Biochemist: What is the starting design, and how does it sit?

The target, a DUF6883 domain-containing protein from Nostocales: MKLPNPECAIVEIDKIAGYCLNPEHPEGKHKARVFKSALDLDLDDAEELQAILLQAVVNYDAIPGKRNPYGQKYIIDFPLNRSDKQAIIQSVWIVLNNEGFPRLVTCYVI

The starting nanobody, numbered sequentially along its chain: EVQLQASGGGLVQAGGSLRLSCAASRSIDYYLGNGWYRQAPGKQRELVASIYSNGSTNYPDSVKGRFAISRDNAENTVYLQMNSLKPEDTAVYYCNTETDDDRNFWGQGTQVTVSS

In silico complex, binder last:
């Protein structure tokens, strides 16, 4: 199924550049290393990855993740071809209890 | 590993106020949010306040308007302000942090007792 209002989704650039692609982040560095090795995506590509995620939320079906006190999580796995490399990206989204659109929680290569 | 330290409980008369604190042992930049739960004897643990990483808050009807959750990221501390306390608010209160990868960290409980 598609997420509600996927065209209104929010992907904060600081989540991408400061965490998912940040090789200096204590928790995110493992994600950043795999993005680089699997797809040649690094910190300089943060806006490109943001745009890729915003398209993915519109174009791919989601499966329900865990429900928590803040909202309902959803998972979108999608393929990406880049720099003669191919990988599957798992993206995790949340629709907060008092909102009606998805927000990116995290993403990584699987 | 993150350790949570809950404090601020005690005995208070009905109509009174208490402020609970939950200090984290270190910063978590990948967390989803924080919550306060309570458990009275013979009852299941229940959520009484939550705050998402963007500051959005939620409360059940039983405490809405009386309890307020807030967070001080500089001190890695979450607060629960409890006003207009009632005897039915008597419980052990637990703080919680949930991460973006579905891990949950719990503090030790702090006893709140409201006398009539």
């Amino acid at each position: 199924m598609k997420l509600p209002n996927p065209e209104c989704a929010i992907v904060e650039i600081d989540k991408i550049a400061g965490y998912c692609l940040n090789p200096e982040h204590p928790e995110g560095k493992h994600k950043a290393r795999v993005f680089k090795s699997a797809l040649d995506l690094d910190l300089d590509d943060a806006e490109e990855l943001q745009a890729i995620l915003l398209q993915a939320v519109v174009n791919y079906d989601a499966i329900p993740g865990k429900r928590n006190p803040y909202g309902q999580k959803y998972i979108i796995d999608f393929p990406l071809n880049r720099s003669d490399k191919q990988a599957i990206i798992q993206s995790v989204w949340i629709v907060l209890n008092n909102e009606g659109f998805p927000r990116l929680v995290t993403c990584y290569v699987i | 590993e993150v350790q949570l330290q809950a404090s601020g409980g005690g005995l208070v008369q009905a109509g009174g106020s208490l402020r609970l604190s939950c200090a984290a042992s270190r910063s978590i930049d990948y967390y989803l949010g924080n919550g306060w739960y309570r458990q009275a004897p013979g009852k299941q643990r229940e959520l009484v306040a939550s705050i998402y990483s963007n500051g959005s808050t939620n409360y059940p009807d039983s405490v809405k308007g009386r309890f307020a959750i807030s967070r001080d990221n500089a001190e890695n501390t979450v607060y629960l302000q409890m006003n207009s306390l009632k005897p039915e608010d008597t419980a052990v209160y637990y703080c919680n942090t949930e991460t973006d990868d579905d891990r949950n960290f719990w503090g030790q409980g702090t006893q709140v007792t409201v006398s009539s």

Structural biologist: The structures, like every verdict on binding, come from computation rather than measurement. The binder's L32, G33, N34, S50, Y52 and E98 surround the target's loop residue Y70. CDR1 also reaches the target's Y19, H25 and E27, while acidic CDR3 residues meet its K66 and K73.

Biochemist: What does Y52->S/T99->Q do to the binder?

Structural biologist: It ranks lower. In CDR2, Y52 lies against the target's Y70, I94 and L96, whereas serine reaches only Y70. Q99 in CDR3 gains a hydrogen bond to the target's E27, but uncovering that hydrophobic patch may cost more.

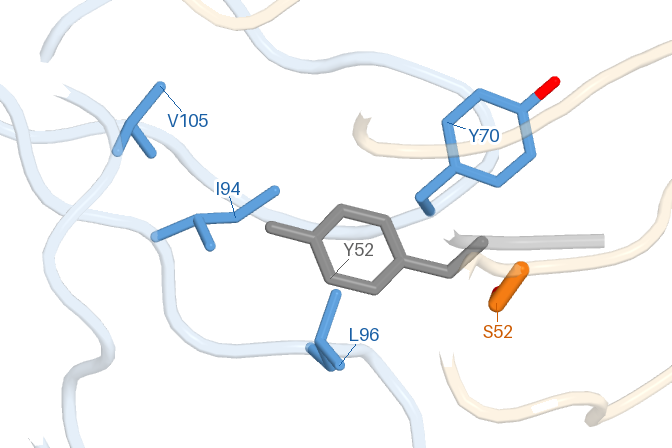
Y52->S near the target's Y70, I94 and L96, with the old side chain gray, the new one orange and target residues blue. In every panel, a dashed line is a polar contact in that particular model; the description keeps to bonds found in a majority of the models.

Biochemist: And G33->D/D102->E?

Structural biologist: Predicted binding is greatly reduced, with no reliable pose. G33 hydrogen-bonds through its backbone to the target's Y70, where a side chain may not fit. D102 forms a salt bridge with the target's K73; glutamate keeps the charge but lengthens the reach.

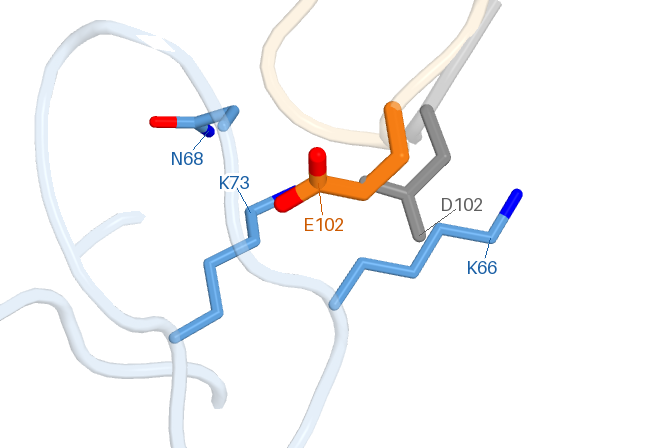
D102->E by the target's K66, N68 and K73, with the variant overlaid on the earlier pose.

Biochemist: How does N34->W/Y52->R fare?

Structural biologist: It ranks far worse, and its placement is uncertain. N34 makes a backbone hydrogen bond to the target's Y70. Tryptophan could crowd that ring, while arginine brings charge to the hydrophobic patch Y52 covers.

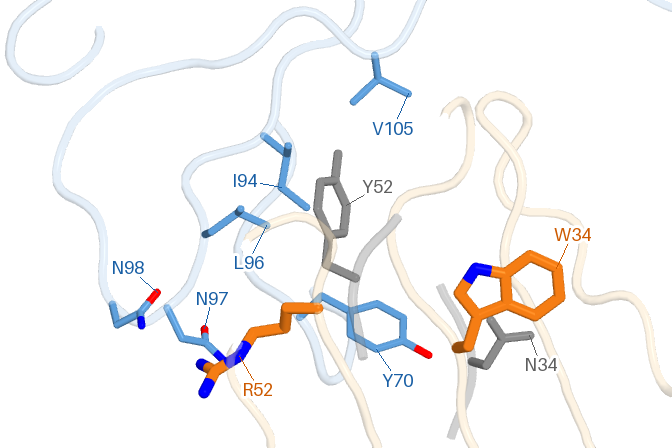
N34->W/Y52->R around the target's Y70, I94 and L96.

Biochemist: What about Y30->W/G33->N, both in CDR1?

Structural biologist: The pair is computed to be highly unfavorable, leaving no trustworthy pose. Y30 rests on the target's helical Y19 and E27. Both replacements add bulk, and losing glycine beside the target's Y70 is again a suspect.

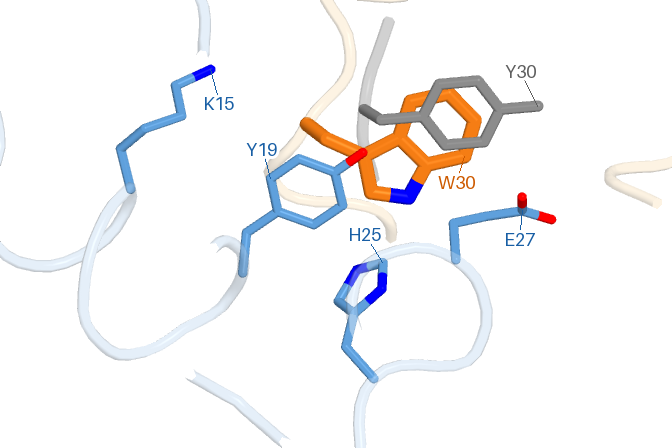
Y30->W beside the target's K15, Y19, H25 and E27.

Biochemist: And L32->G/T99->I?

Structural biologist: This variant ranks much lower and has no convincing placement. Glycine removes the leucine that leans on the target's Y70 and V105, and may loosen CDR1. T99 only grazes the target's K73, so isoleucine's part is unclear.

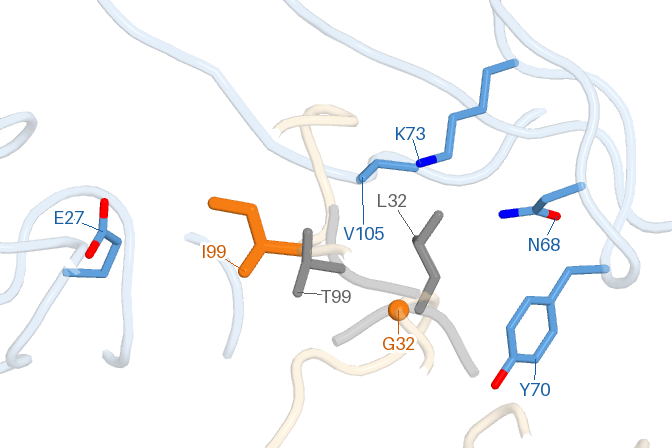
L32->G/T99->I near the target's Y70, K73 and V105.

Biochemist: What comes of S53->Y/S56->N in CDR2?

Structural biologist: Predicted binding is improved, making this the running best. Neither serine has a lasting contact. Y53 hydrogen-bonds to the target's E12 and lies against E12 and K15, while N56 touches its L96 and hydrogen-bonds to E99. The longer side chains seem to widen the interface.

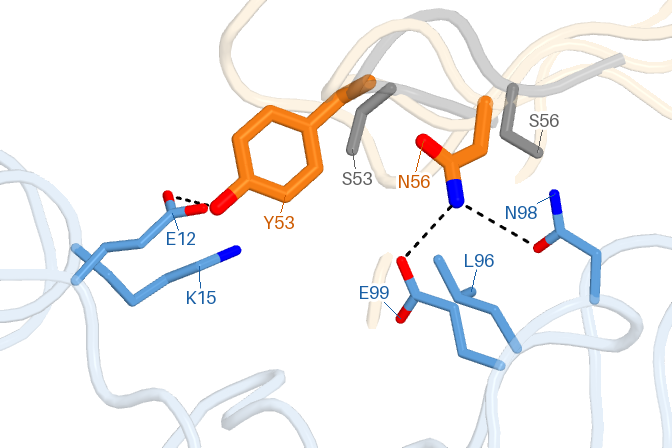
S53->Y/S56->N with the target's E12, K15, L96 and E99.

Biochemist: On that background, what about Y30->H/E98->D?

Structural biologist: It ranks far lower, although H30 hydrogen-bonds to the target's Y19 and E27. In CDR3, the shorter D98 bonds to the target's Y70 but gives up N68, and the binder's D100 leaves Y19. The new bonds apparently fail to repay those losses.

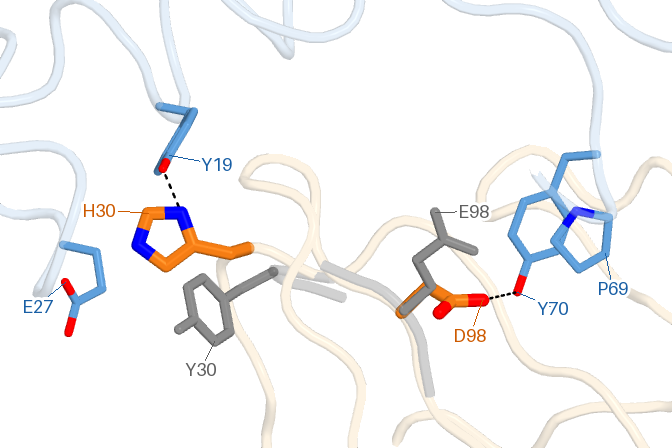
Y30->H/E98->D near the target's Y19, E27 and Y70, with the old binder overlaid on the new pose.

Biochemist: And N54->S/N56->S?

Structural biologist: Together they are predicted to be very harmful. Position 54 only brushes the target either way. Serine at 56 loses the hydrogen bond to the target's E99 and most contact with L96, making it the likelier cause.

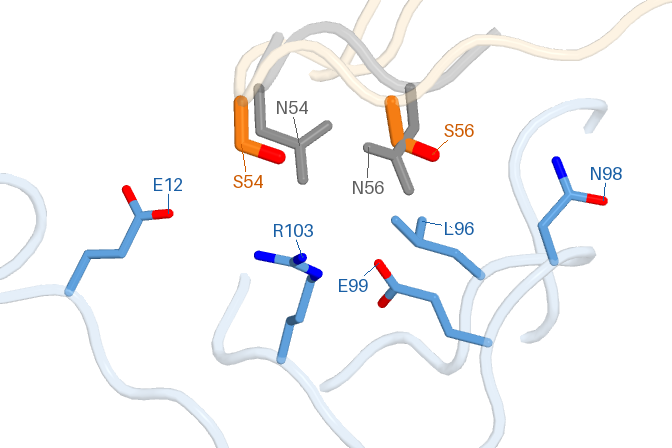
N54->S/N56->S by the target's L96, E99 and R103.

Biochemist: How about L32->F/Y52->E?

Structural biologist: Predicted binding is sharply reduced, and no dependable pose emerges. Phenylalanine enlarges the residue against the target's V105. Glutamate replaces an aromatic ring with a charge beside the target's I94 and L96, probably a poor match.

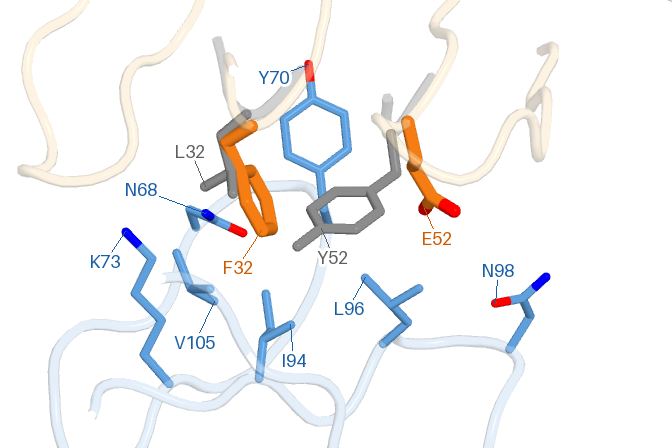
L32->F/Y52->E among the target's Y70, I94, L96 and V105.

Biochemist: What happens with T57->V/R103->G?

Structural biologist: The variant ranks much worse. V57 in CDR2 merely skims the target's N98. Glycine removes the salt bridge from the binder's R103 in CDR3 to the target's E27, and D100 shifts from the target's Y19 and K31 toward K15. Losing that arginine plausibly unsettles an acidic loop.

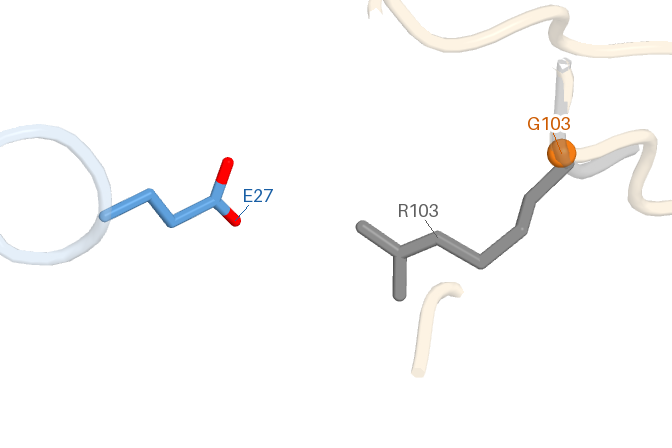
The binder's R103->G opposite the target's E27.

Biochemist: And N58->Y/N96->S?

Structural biologist: That is computed to be strongly unfavorable. Y58 in CDR2 settles against the target's N97, which asparagine only brushes, and S96 in CDR3 loses a faint contact with the target's Y70. Other contacts are gained, so the interface doesn't explain the drop.

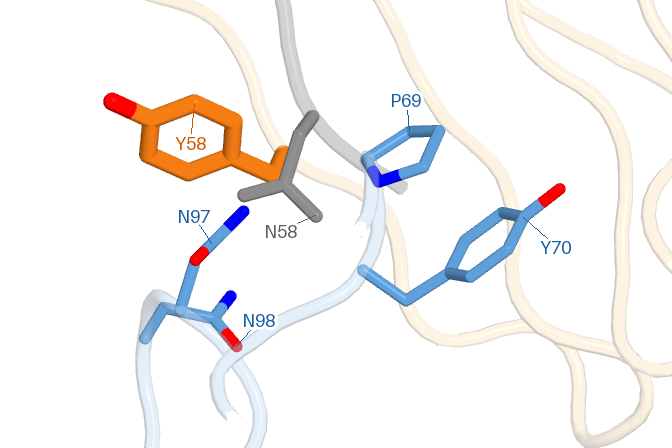
N58->Y near the target's P69, Y70, N97 and N98.

Biochemist: What does I51->L/Y53->D do?

Structural biologist: It ranks lower. Position 51 in CDR2 hardly meets the target either way. D53 forms a salt bridge with the target's K15 but loses tyrosine's packing and its bond to E12. A ring may suit this oppositely charged pair better than a negative charge does.

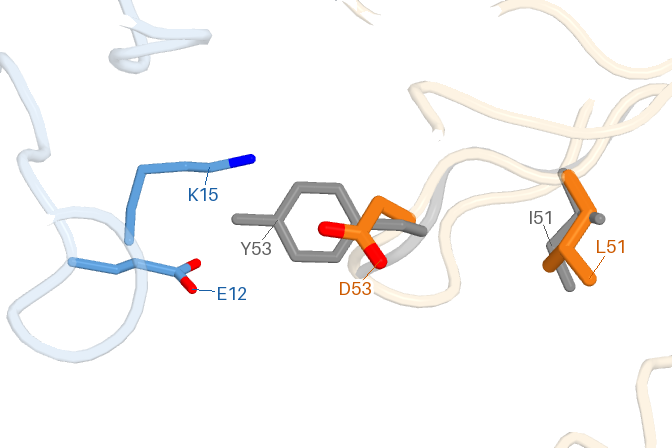
I51->L/Y53->D near the target's E12 and K15.

Biochemist: And S50->Y/D102->T?

Structural biologist: Predicted binding is severely reduced, with no credible pose. S50 in CDR2 sits against the target's Y70, perhaps leaving no room for a ring, and threonine lacks the charge to pair with the target's K73.

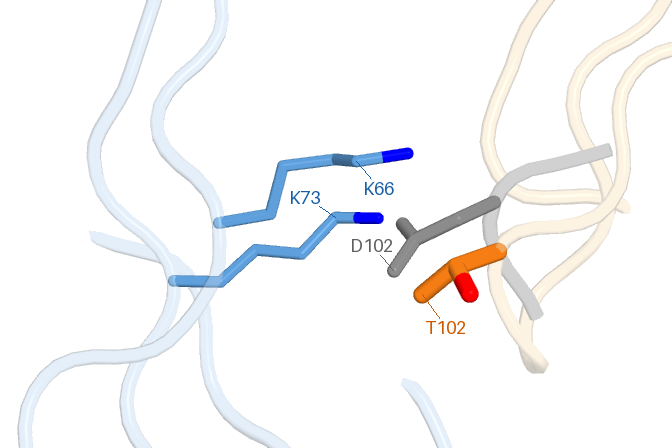
D102->T beside the target's K66 and K73.

Biochemist: How does Y30->H/S50->F compare?

Structural biologist: It ranks far below the running best. H30 keeps the target's H25 but loses Y19 and E27. F50 touches the target's Y70, yet the binder's G33, N34 and Y52 all lose their hold on that residue, suggesting the new ring displaces them.

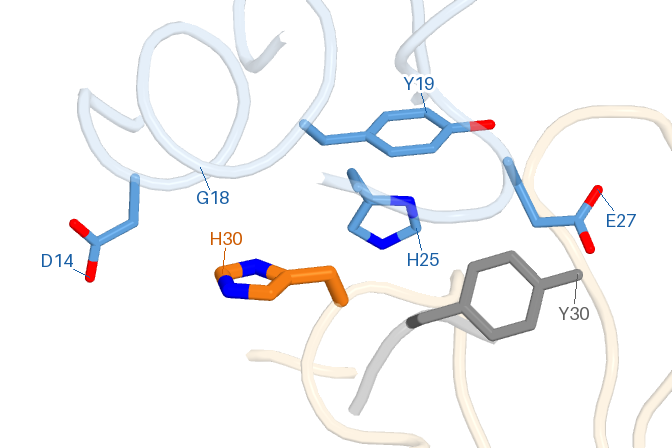
Y30->H near the target's Y19, H25 and E27.

Biochemist: What about S50->G/N58->D?

Structural biologist: The pair is predicted to be harmful. D58 gains a hydrogen bond to the target's N97, but G50 scarcely reaches Y70, and the binder's N34 loses its backbone bond there. Glycine may leave that ring undersupported.

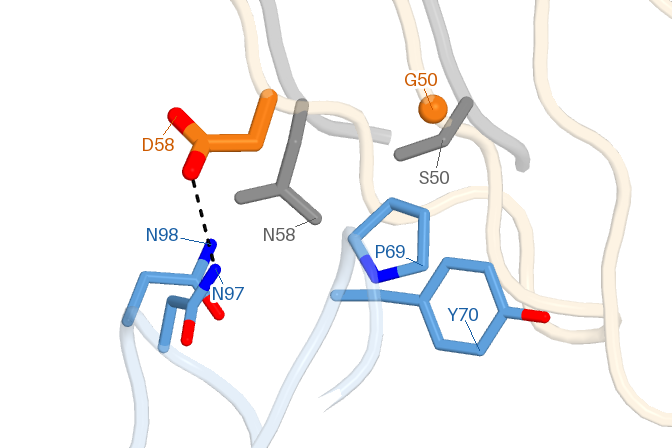
S50->G/N58->D by the target's P69, Y70 and N97.

Biochemist: And Y30->D/N34->S?

Structural biologist: This ranks higher and becomes the running best. D30 still touches the target's Y19 and E27, though it loses H25 and sits near E27's like charge. S34 keeps the backbone bond to the target's Y70, and the binder's S50 now bonds to the backbone of the target's P69. Smaller side chains may allow closer seating, but neither substitution can be credited alone.

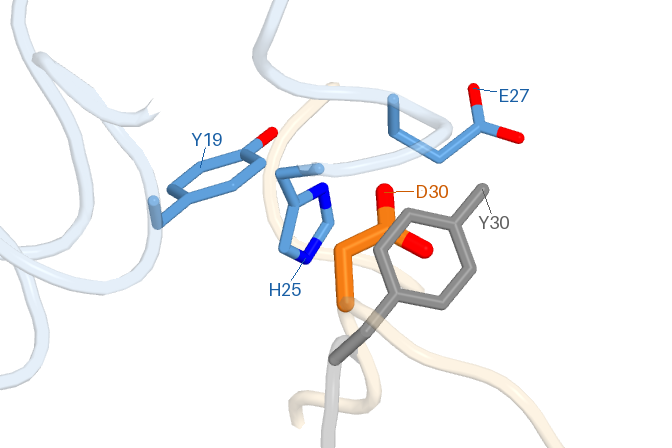
Y30->D beside the target's Y19, H25 and E27.

Biochemist: From there, what does D30->N/N54->S do?

Structural biologist: It is computed to be favorable and is carried forward. N30 keeps the packing on the target's Y19 and E27 without the charge, plausibly relieving repulsion. S54 stays marginal. The binder's Y53 gains a hydrogen bond to the target's K15, and D100 regains one to Y19.

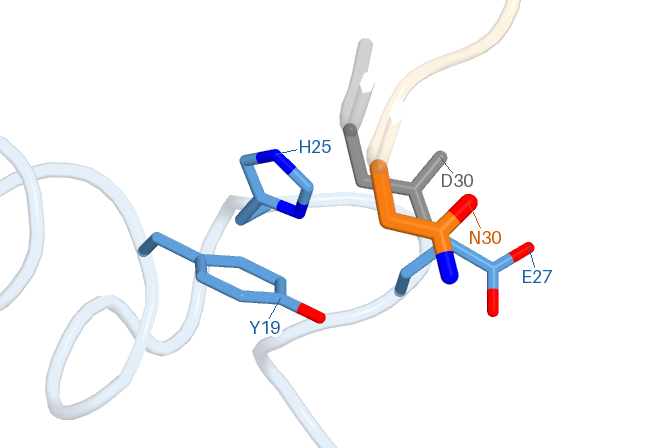
D30->N beside the target's Y19, H25 and E27.

Biochemist: And Y52->Q/D102->E?

Structural biologist: It ranks far worse, with no reliable placement. Glutamine lacks the ring that covers the target's Y70, I94 and L96, and glutamate may misalign the salt bridge to K73. Either could be responsible.

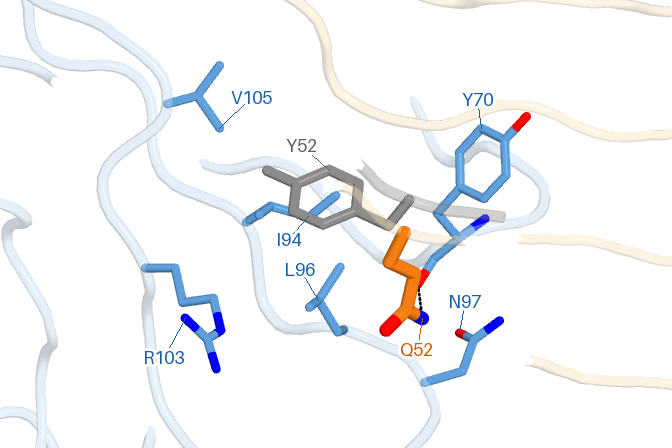
Y52->Q near the target's Y70, I94 and L96.

Biochemist: Which design is best overall?

Structural biologist: The one carrying Y30->N/N34->S/S53->Y/N54->S/S56->N. It ranks far higher than the start, and its interface is predicted with confidence.

Its sequence is: EVQLQASGGGLVQAGGSLRLSCAASRSIDNYLGSGWYRQAPGKQRELVASIYYSGNTNYPDSVKGRFAISRDNAENTVYLQMNSLKPEDTAVYYCNTETDDDRNFWGQGTQVTVSS

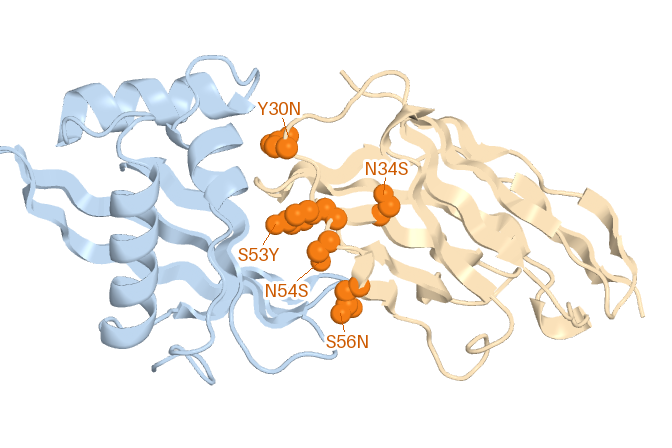
The final complex, target pale blue and binder pale orange, with side chains that differ from the start as orange spheres.

Biochemist: So what does this target want from a binder?

Structural biologist: The predictions favor a close fit around the target's Y70: leucine at binder position 32, glycine at 33, serines at 34 and 50, glutamate at 98, and tyrosine at 52, which also covers the target's I94 and L96. Further out, they favor tyrosine at 53 for the target's E12 and K15, asparagine at 56 against its L96, and a compact, neutral asparagine at 30 for its Y19 and E27. In CDR3, D100 bonds to the target's Y19, E98 and D102 pair with its K73, and R103 pairs with its E27.

Variants that add bulk at 33, 34 or 50, replace Y52, or disturb D102 or R103 all rank lower, so those changes look best avoided. Since substitutions come in pairs, each preference is an inference, but an extra hydrogen bond seems a poor trade for disrupting the fit around the target's Y70.